User: The target is eukaryotic translation initiation factor 4 gamma 3-like, from Euteleostomi: MADSSSFRVDTAVIKQRVPILLKYLDSDTEKELQALYALQASIVKLDQPPNLLRMFFDCLYDEEVISEDAFYKWESSKDPAEQNGKGVALKSVTAFFTWLREAEEESEDN
The starting antibody Fv is: VH: EVQLVESGGGLVQPGGSLRLSCAASGFQVSDFEMHWVRQAPGKGLEWVASIDQVDDSISYADSVKGRFTISADTSKNTAYLQMNSLRAEDTAVYYCARYVRLAFQYWGQGTLVTVSS VL: DIQMTQSPSSLSASVGDRVTITCRASQSVDDFLAWYQQKPGKAPKLLIYSADKLQSGVPSRFSGSRSGTDFTLTISSLQPEDFATYYCQQDYSTPWTFGQGTKVEIK

This is the structural model for those sequences.
């Protein structure tokens, strides 16, 4: 039996909510960052299932809900109010950020 | 630059053993799901095994369960596939692949395993 | 186990043709489906992930779509370099499974 960390992201539900999310966030990097903090806190409440945060990051990036800048700001943030669960969260999304930097490098002409 | 290089393939008799290596560069194998996928000559792709060091999960296809063991050595940045009790139907090119963003994004060149009397 | 059934198993088409390949899952895989291209003697190359997302560096003539458990890969204007075998693959649940492949031959 899989442990309690066997949560899965329903991409169809997220896709249906994208127009509302984009309207609320208004392409505002600070609002996007606050959304990532809220997601971080929600994952902590679920006892930080492995891979769940990365699945959300993948989906939010692919649907263009959260910008690259906001993801990088979340990655580097030292905001003392938002450090609960950040270490485990960072470990769980290392692959996402490594991929994101690789994709940025591939798009450079030089 | 991301690179995956498989090695260890060759000719082996039925019942024999081989260990395949997948040397990675440009990333840490411990950060990603690493998979083995094989392709018998003239046939399609078949997933074989996976290891995810983030949650310590390992999975195998039914066709190899109990005979193959996937592992990784972080100090050598290498994933392994130990293949025991080999059968003729295990003859294939074995690819290692890095799984990220819901797909096998990077693949090695493959290493051929031939199981024959 | 989730079976992935591709059709057709092979096809021939001319440069410039619109080519459509389908893949049916034996049960729901949500959007967890990828398409790969494989040329002789080479490793597979990712084209489409998450059913309809184009991988970086892949030409825009490739597209993917989903209707329930039916998935489609479309090449809008076939080019000589698109001669290859194409595979769908579900990554919804283990064991990950591939379709049997579709060989595309250019006339």
């Amino acid at each position: 039996m899989a442990d309690s960390s066997s949560f899965r992201v329903d991409t169809a539900v997220i896709k249906q909510r994208v127009p509302i999310l984009l309207k609320y966030l208004d392409s505002d990097t600070e609002k996007e960052l606050q959304a990532l903090y809220a997601l971080q806190a929600s994952i902590v409440k679920l006892d930080q299932p492995p891979n769940l945060l990365r699945m959300f990051f993948d989906c939010l990036y692919d649907e263009e809900v959260i910008s690259e800048d906001a993801f990088y700001k979340w990655e580097s943030s030292k905001d003392p109010a938002e450090q609960n669960g950040k270490g485990v969260a960072l470990k769980s999304v290392t692959a996402f950020f490594t991929w994101l930097r690789e994709a940025e490098e591939e798009s450079e002409d030089n | 630059e991301v690179q995956l290089v498989e090695s260890g393939g060759g000719l082996v008799q039925p019942g024999g053993s081989l260990r395949l290596s997948c040397a990675a560069s440009g990333f840490q194998v411990s950060d990603f799901e690493m998979h083995w996928v094989r392709q018998a000559p003239g046939k399609g792709l078949e997933w074989v095994a996976s290891i995810d060091q983030v949650d310590d999960s390992i999975s195998y296809a039914d066709s190899v369960k109990g005979r193959f063991t996937i592992s990784a050595d972080t100090s050598k940045n290498t994933a392994y596939l130990q293949m025991n009790s080999l059968r003729a139907e295990d003859t294939a090119v074995y690819y290692c692949a890095r799984y990220v963003r819901l797909a096998f994004q990077y693949w090695g060149q493959g290493t051929l395993v031939t199981v024959s009397s | 186990d989730i079976q992935m059934t591709q059709s057709p198993s092979s096809l021939s088409a001319s440069v410039g043709d619109r080519v459509t390949i389908t893949c049916r899952a034996s049960q729901s895989v949500d959007d967890f489906l990828a398409w790969y291209q494989q040329k002789p003697g080479k490793a597979p190359k990712l084209l489409i992930y998450s059913a309809d997302k184009l991988q970086s560096g892949v030409p825009s003539r490739f597209s993917g779509s989903r209707s329930g458990t039916d998935f489609t890969l479309t090449i809008s204007s076939l080019q000589p370099e698109d001669f290859a075998t194409y595979y769908c693959q579900q990554d919804y649940s283990t064991p990950w499974t591939f379709g049997q492949g579709t060989k595309v031959e250019i006339k």
Where is the site?

Advisor: It spans helical residues, including T11, K15, R54, D58, D62, W99 and E102, and loop residues such as R8, D10 and P50. Target residues have no prefix, H: and L: mark the antibody's heavy and light chains, and numbering is sequential along each chain. All structures and binding outcomes here are computed, and none is measured.

User: What does L:D30S do in CDR-L1?

Advisor: This mutant is predicted to bind better and becomes the incumbent, the design that later changes build on. The aspartate hydrogen-bonds to T11 but sits near the negative D10. Serine hydrogen-bonds to D10 instead, probably relieving repulsion, while L:F32 and L:D91 gain contacts with R8.

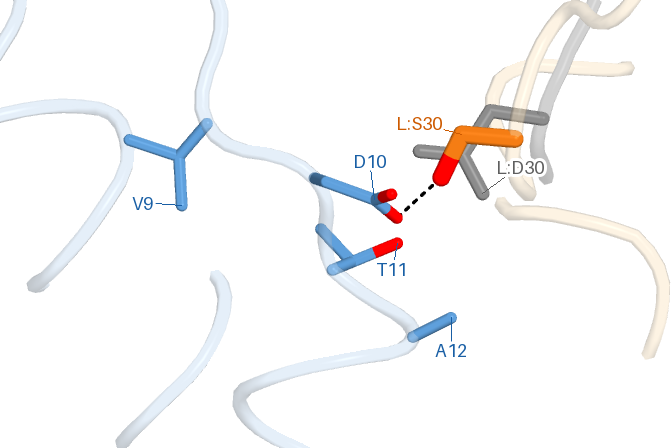
L:D30S beside D10 and T11, with the old side chain gray, the new one orange and target residues blue. Here and below, any dashes link polar atoms that lie close in one sampled model; some don't hold up in repeat predictions, and the text doesn't count them.

User: What about H:Q53T and H:D56G in CDR-H2, with L:S30D?

Advisor: The mutant underperforms in silico. Neither heavy-chain position holds a steady contact before or after. Aspartate again faces D10, the pose shifts, and the new R8 contacts disappear, as does H:Q105's hydrogen bond to W99. Restored repulsion is a plausible cause, though the other changes may contribute.

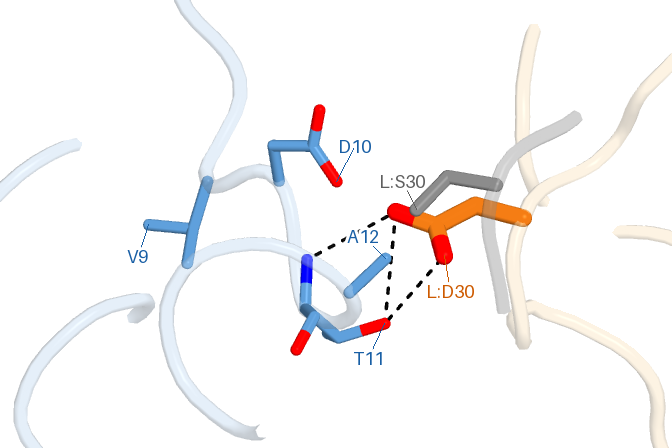
L:S30D with D10 and T11.

User: And L:Y49E, in the framework?

Advisor: The predicted effect is negative. Tyrosine lies against D62 and hydrogen-bonds to it, whereas glutamate brings a like charge that probably repels it. L:W96 gains contact with R8, but H:R101 loses Y61 and H:Q105 loses its bond to W99.

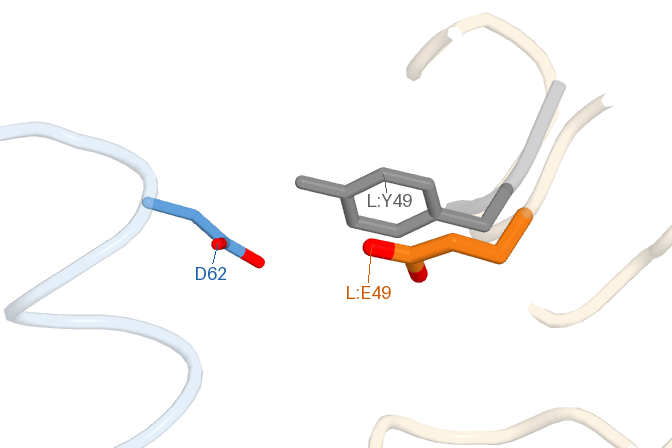
L:Y49E with D62.

User: How do H:F32W, L:D31N and L:D91W fare together?

Advisor: They come out far behind in the prediction. In the incumbent, H:F32 rests on A95 and T98, L:D31 bonds to T11 and pairs with K15, and L:D91 makes a backbone hydrogen bond with R8. The mutant has no reliable placement, so bulkier rings and a lost charge remain untested explanations.

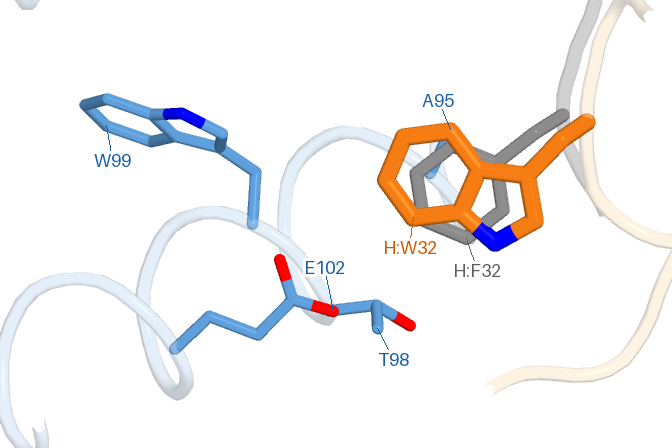
H:F32W with A95, T98, W99 and E102.

User: What happens with H:R101Y in CDR-H3?

Advisor: It is predicted to bind far worse. Arginine forms salt bridges with D58 and D62, hydrogen-bonds to the D58 backbone and lies against Y61 and W99. With tyrosine, the complex cannot be modelled confidently. A large ring with a hydroxyl apparently suits this acidic patch poorly.

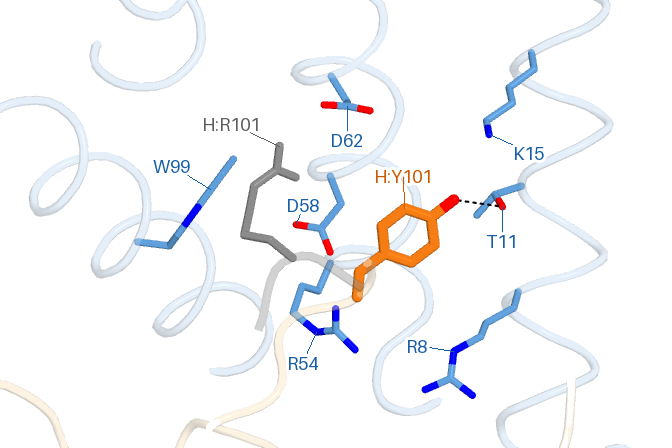
H:R101Y with D58, D62 and W99.

User: And H:S57T in CDR-H2, with H:R101S?

Advisor: This pair underperforms badly in silico, and no dependable pose emerges. H:S57 has no steady contact to lose, so suspicion falls on the arginine's replacement, which is probably too short to span D58, D62 and W99.

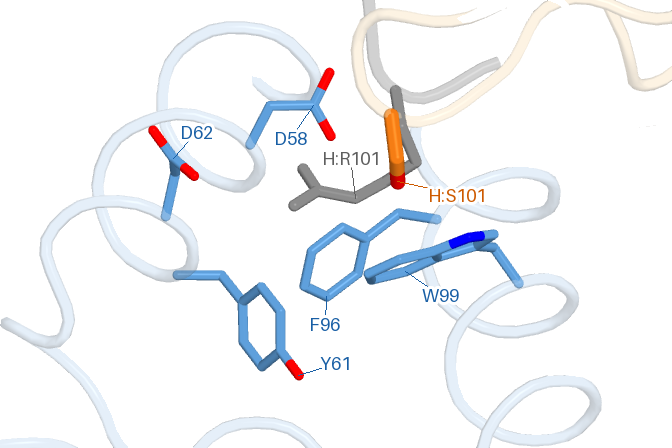
H:R101S with D58, D62 and W99.

User: What about H:R101K with H:Q105I, both in CDR-H3?

Advisor: They come out about level in the prediction, so the incumbent stays. Lysine keeps the D62 salt bridge, the D58 backbone bond and the W99 contact. Isoleucine only grazes W99, where glutamine makes a hydrogen bond. New contacts with R8 and S4 may offset the losses, but lysine looks like a workable substitute.

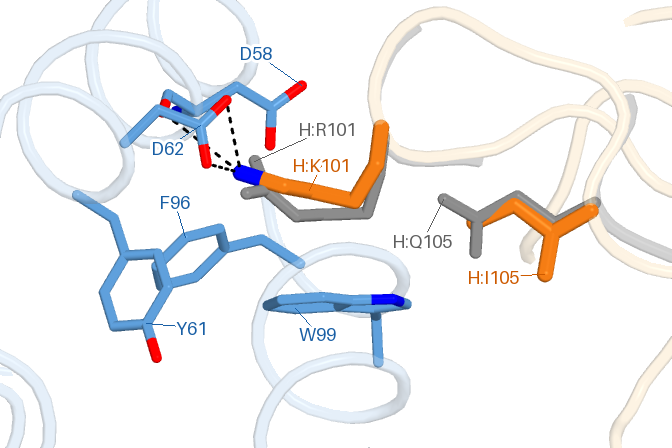
H:R101K and H:Q105I with D58, D62 and W99.

User: What does H:R101S do alone?

Advisor: The predicted effect is strongly negative, again without a trustworthy pose. Giving up arginine's hold on D58, D62 and W99 for serine is therefore enough to cause the predicted drop, without H:S57T.

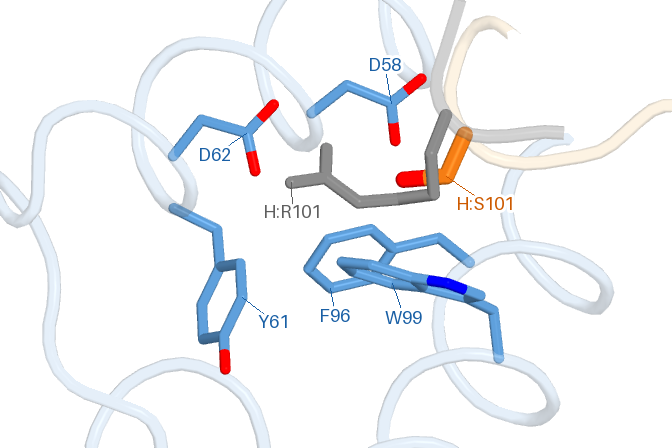
H:R101S with D58, Y61, D62 and W99.

User: How about H:E33Y in CDR-H1, with H:Y106D in CDR-H3?

Advisor: The mutant is predicted to bind much worse. In the incumbent, H:E33 only brushes N51 and R54, and H:Y106 only brushes E102 and E106. Removing an acid near an arginine and adding one near glutamates could both hurt, but the new pose is too uncertain to tell.

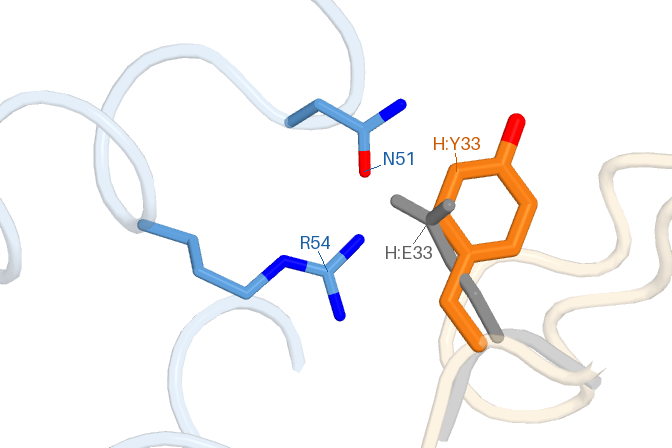
H:E33Y with N51 and R54.

User: And H:S57F with H:R101H?

Advisor: This mutant outperforms the incumbent by a wide margin in silico and replaces it. Phenylalanine reaches S4 and S6, where serine has no steady contact. Histidine trades arginine's salt bridges for hydrogen bonds to D58 and D62 while still lying against W99, and H:D55 gains a salt bridge with R54.

Histidine is usually neutral, so well-placed nitrogen donors may matter more here than a full charge. Neither change appears alone, so the credit cannot be divided.

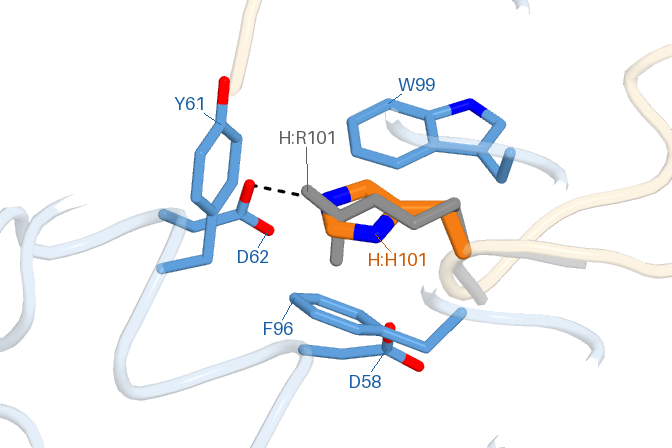
H:R101H with D58, D62 and W99.

User: What does H:V100I do in CDR-H3?

Advisor: It comes out behind in the prediction. Both side chains rest on A95 and W99. Elsewhere, H:E33 gains a salt bridge with R54 and L:Y92 loses contact with R8. The extra carbon may disturb a snug fit, though the contacts do not establish that.

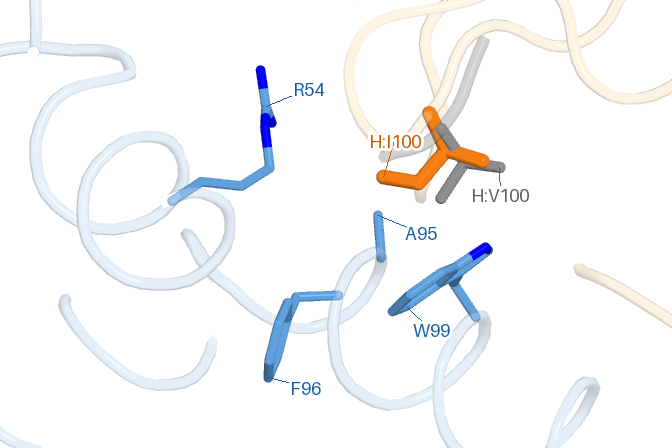
H:V100I with A95, F96 and W99.

User: What about H:V54H in CDR-H2, with H:R98H in CDR-H3?

Advisor: The predicted effect is large and negative. Valine scarcely reaches K91 and S92, while histidine lies against them and hydrogen-bonds to their backbone. H:H98, however, loses arginine's salt bridge with E102. The H:D55 bridge to R54 and the H:Q105 bond to W99 also go, while H:E33 pairs with R8 and R54. Losing E102 may outweigh the gains, but neither change is isolated.

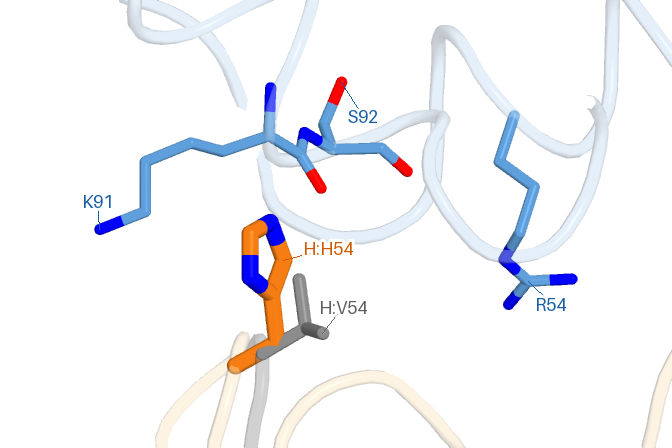
H:V54H with R54, K91 and S92.

User: And H:I58Q in CDR-H2?

Advisor: Predicted binding is about unchanged, and the incumbent stays. Isoleucine touches M1 and forms backbone hydrogen bonds with A2 and S4, while glutamine holds no steady contact. H:K65 loses its salt bridge with D3, and R54 switches from H:D55 to H:E33. These contacts with the target's N-terminal tip seem dispensable.

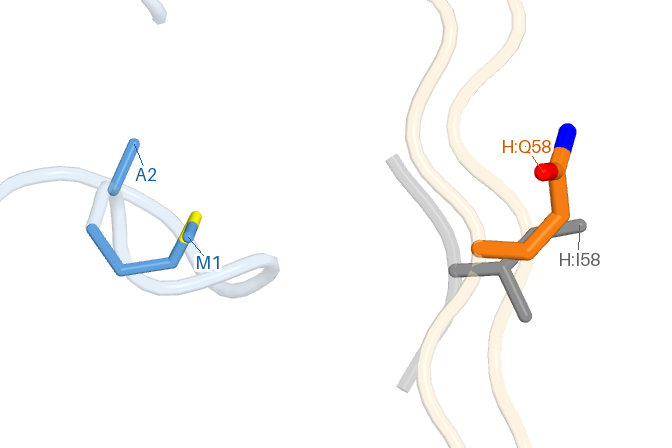
H:I58Q with M1 and A2.

User: What does H:Q105R do?

Advisor: It ties, roughly, in silico and is not kept. Glutamine's hydrogen bond to W99 gives way to arginine lying against that residue, apparently an even exchange.

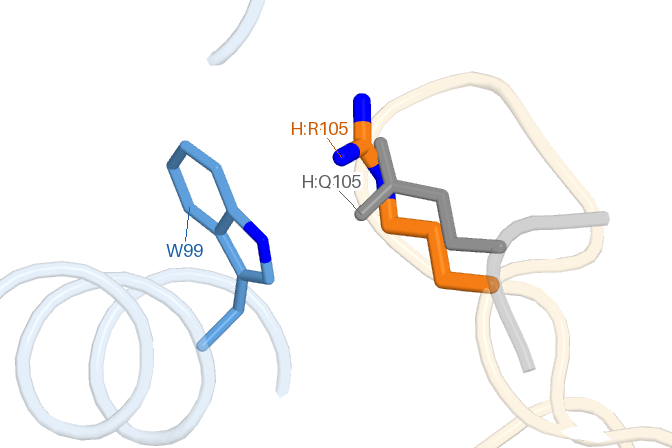
H:Q105R with W99.

User: How does H:D55S in CDR-H2 fare with H:Q105R and H:Y106L?

Advisor: The mutant comes out ahead in the prediction and becomes the incumbent. Serine keeps the P50 contact, while H:E33 takes over the salt bridge with R54. H:R105 again rests on W99, and leucine gives up tyrosine's hydrogen bond to E106 without forming a steady contact.

Since H:Q105R alone is neutral, the gain probably involves the other changes or the combination. The contacts do not clearly explain it, as H:E33 also pairs with R54 in mutants that show no predicted gain.

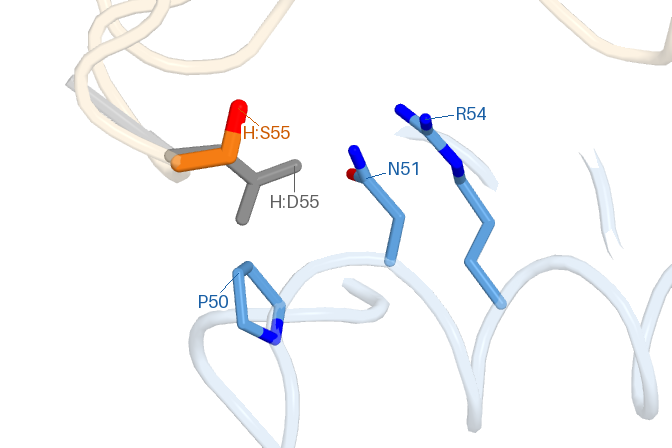
H:D55S with P50, N51 and R54.

User: And H:F104L in CDR-H3?

Advisor: The predicted effect is about neutral, so the incumbent stays. Neither side chain steadily touches the target, and the loop seems to tolerate the smaller hydrophobic residue.

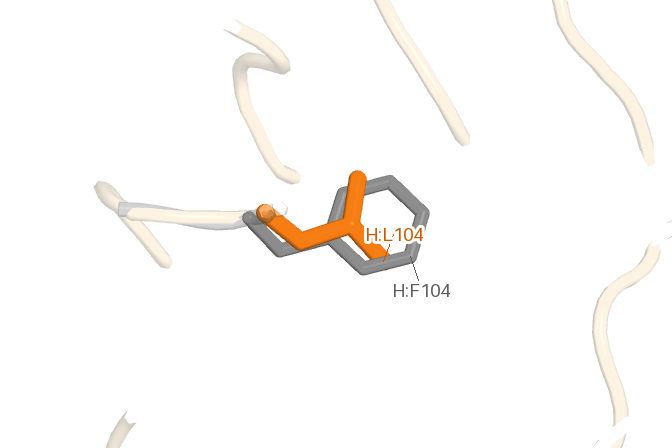
H:F104L, with no target residue close enough to be drawn.

User: What about L:Y49D?

Advisor: It is predicted to bind worse. Tyrosine's hydrogen bond and close fit with D62 are replaced by a nearby negative charge. Glutamate behaves similarly, suggesting that lost ring contact, repulsion or both matter more than the acid's length.

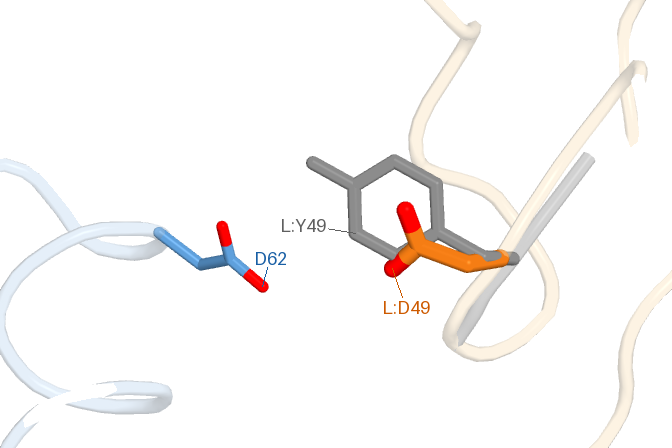
L:Y49D with D62.

User: Which design is best overall?

Advisor: The incumbent, carrying L:D30S, H:D55S, H:S57F, H:R101H, H:Q105R and H:Y106L, is predicted to bind far better than the start, with a confidently modelled interface.
Its sequence is: VH: EVQLVESGGGLVQPGGSLRLSCAASGFQVSDFEMHWVRQAPGKGLEWVASIDQVSDFISYADSVKGRFTISADTSKNTAYLQMNSLRAEDTAVYYCARYVHLAFRLWGQGTLVTVSS VL: DIQMTQSPSSLSASVGDRVTITCRASQSVSDFLAWYQQKPGKAPKLLIYSADKLQSGVPSRFSGSRSGTDFTLTISSLQPEDFATYYCQQDYSTPWTFGQGTKVEIK

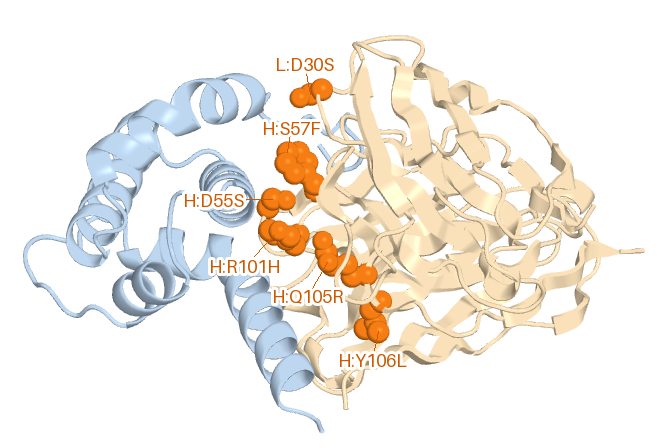
The whole final complex, with the target pale blue, the binder pale orange and side chains that differ from the start as orange spheres.

User: What does this target want from a binder?

Advisor: The predictions favor a nitrogen-bearing hydrogen-bond donor at H:101 that engages D58 and D62 while resting on W99. Histidine serves in the best design, and arginine and lysine also fit. Beside the target's acids, they favor tyrosine at L:49 for D62 and neutral serine at L:30 for D10. Valine at H:100 is preferred to isoleucine against A95 and W99.

With less direct evidence, they support keeping H:F32 on A95 and T98, light-chain aromatics against R8, and the charge pairs H:R98 with E102, H:E33 with R54, L:D31 with K15 and L:K53 with E63. H:S57F belongs to the largest predicted gain, though its contacts are not steady in the final model. H:58, H:104 and H:105 tolerate the changes tried.

The predictions argue against acids facing D10 or D62, against serine or tyrosine at H:101, and against assuming that added contacts will make up for a lost salt bridge.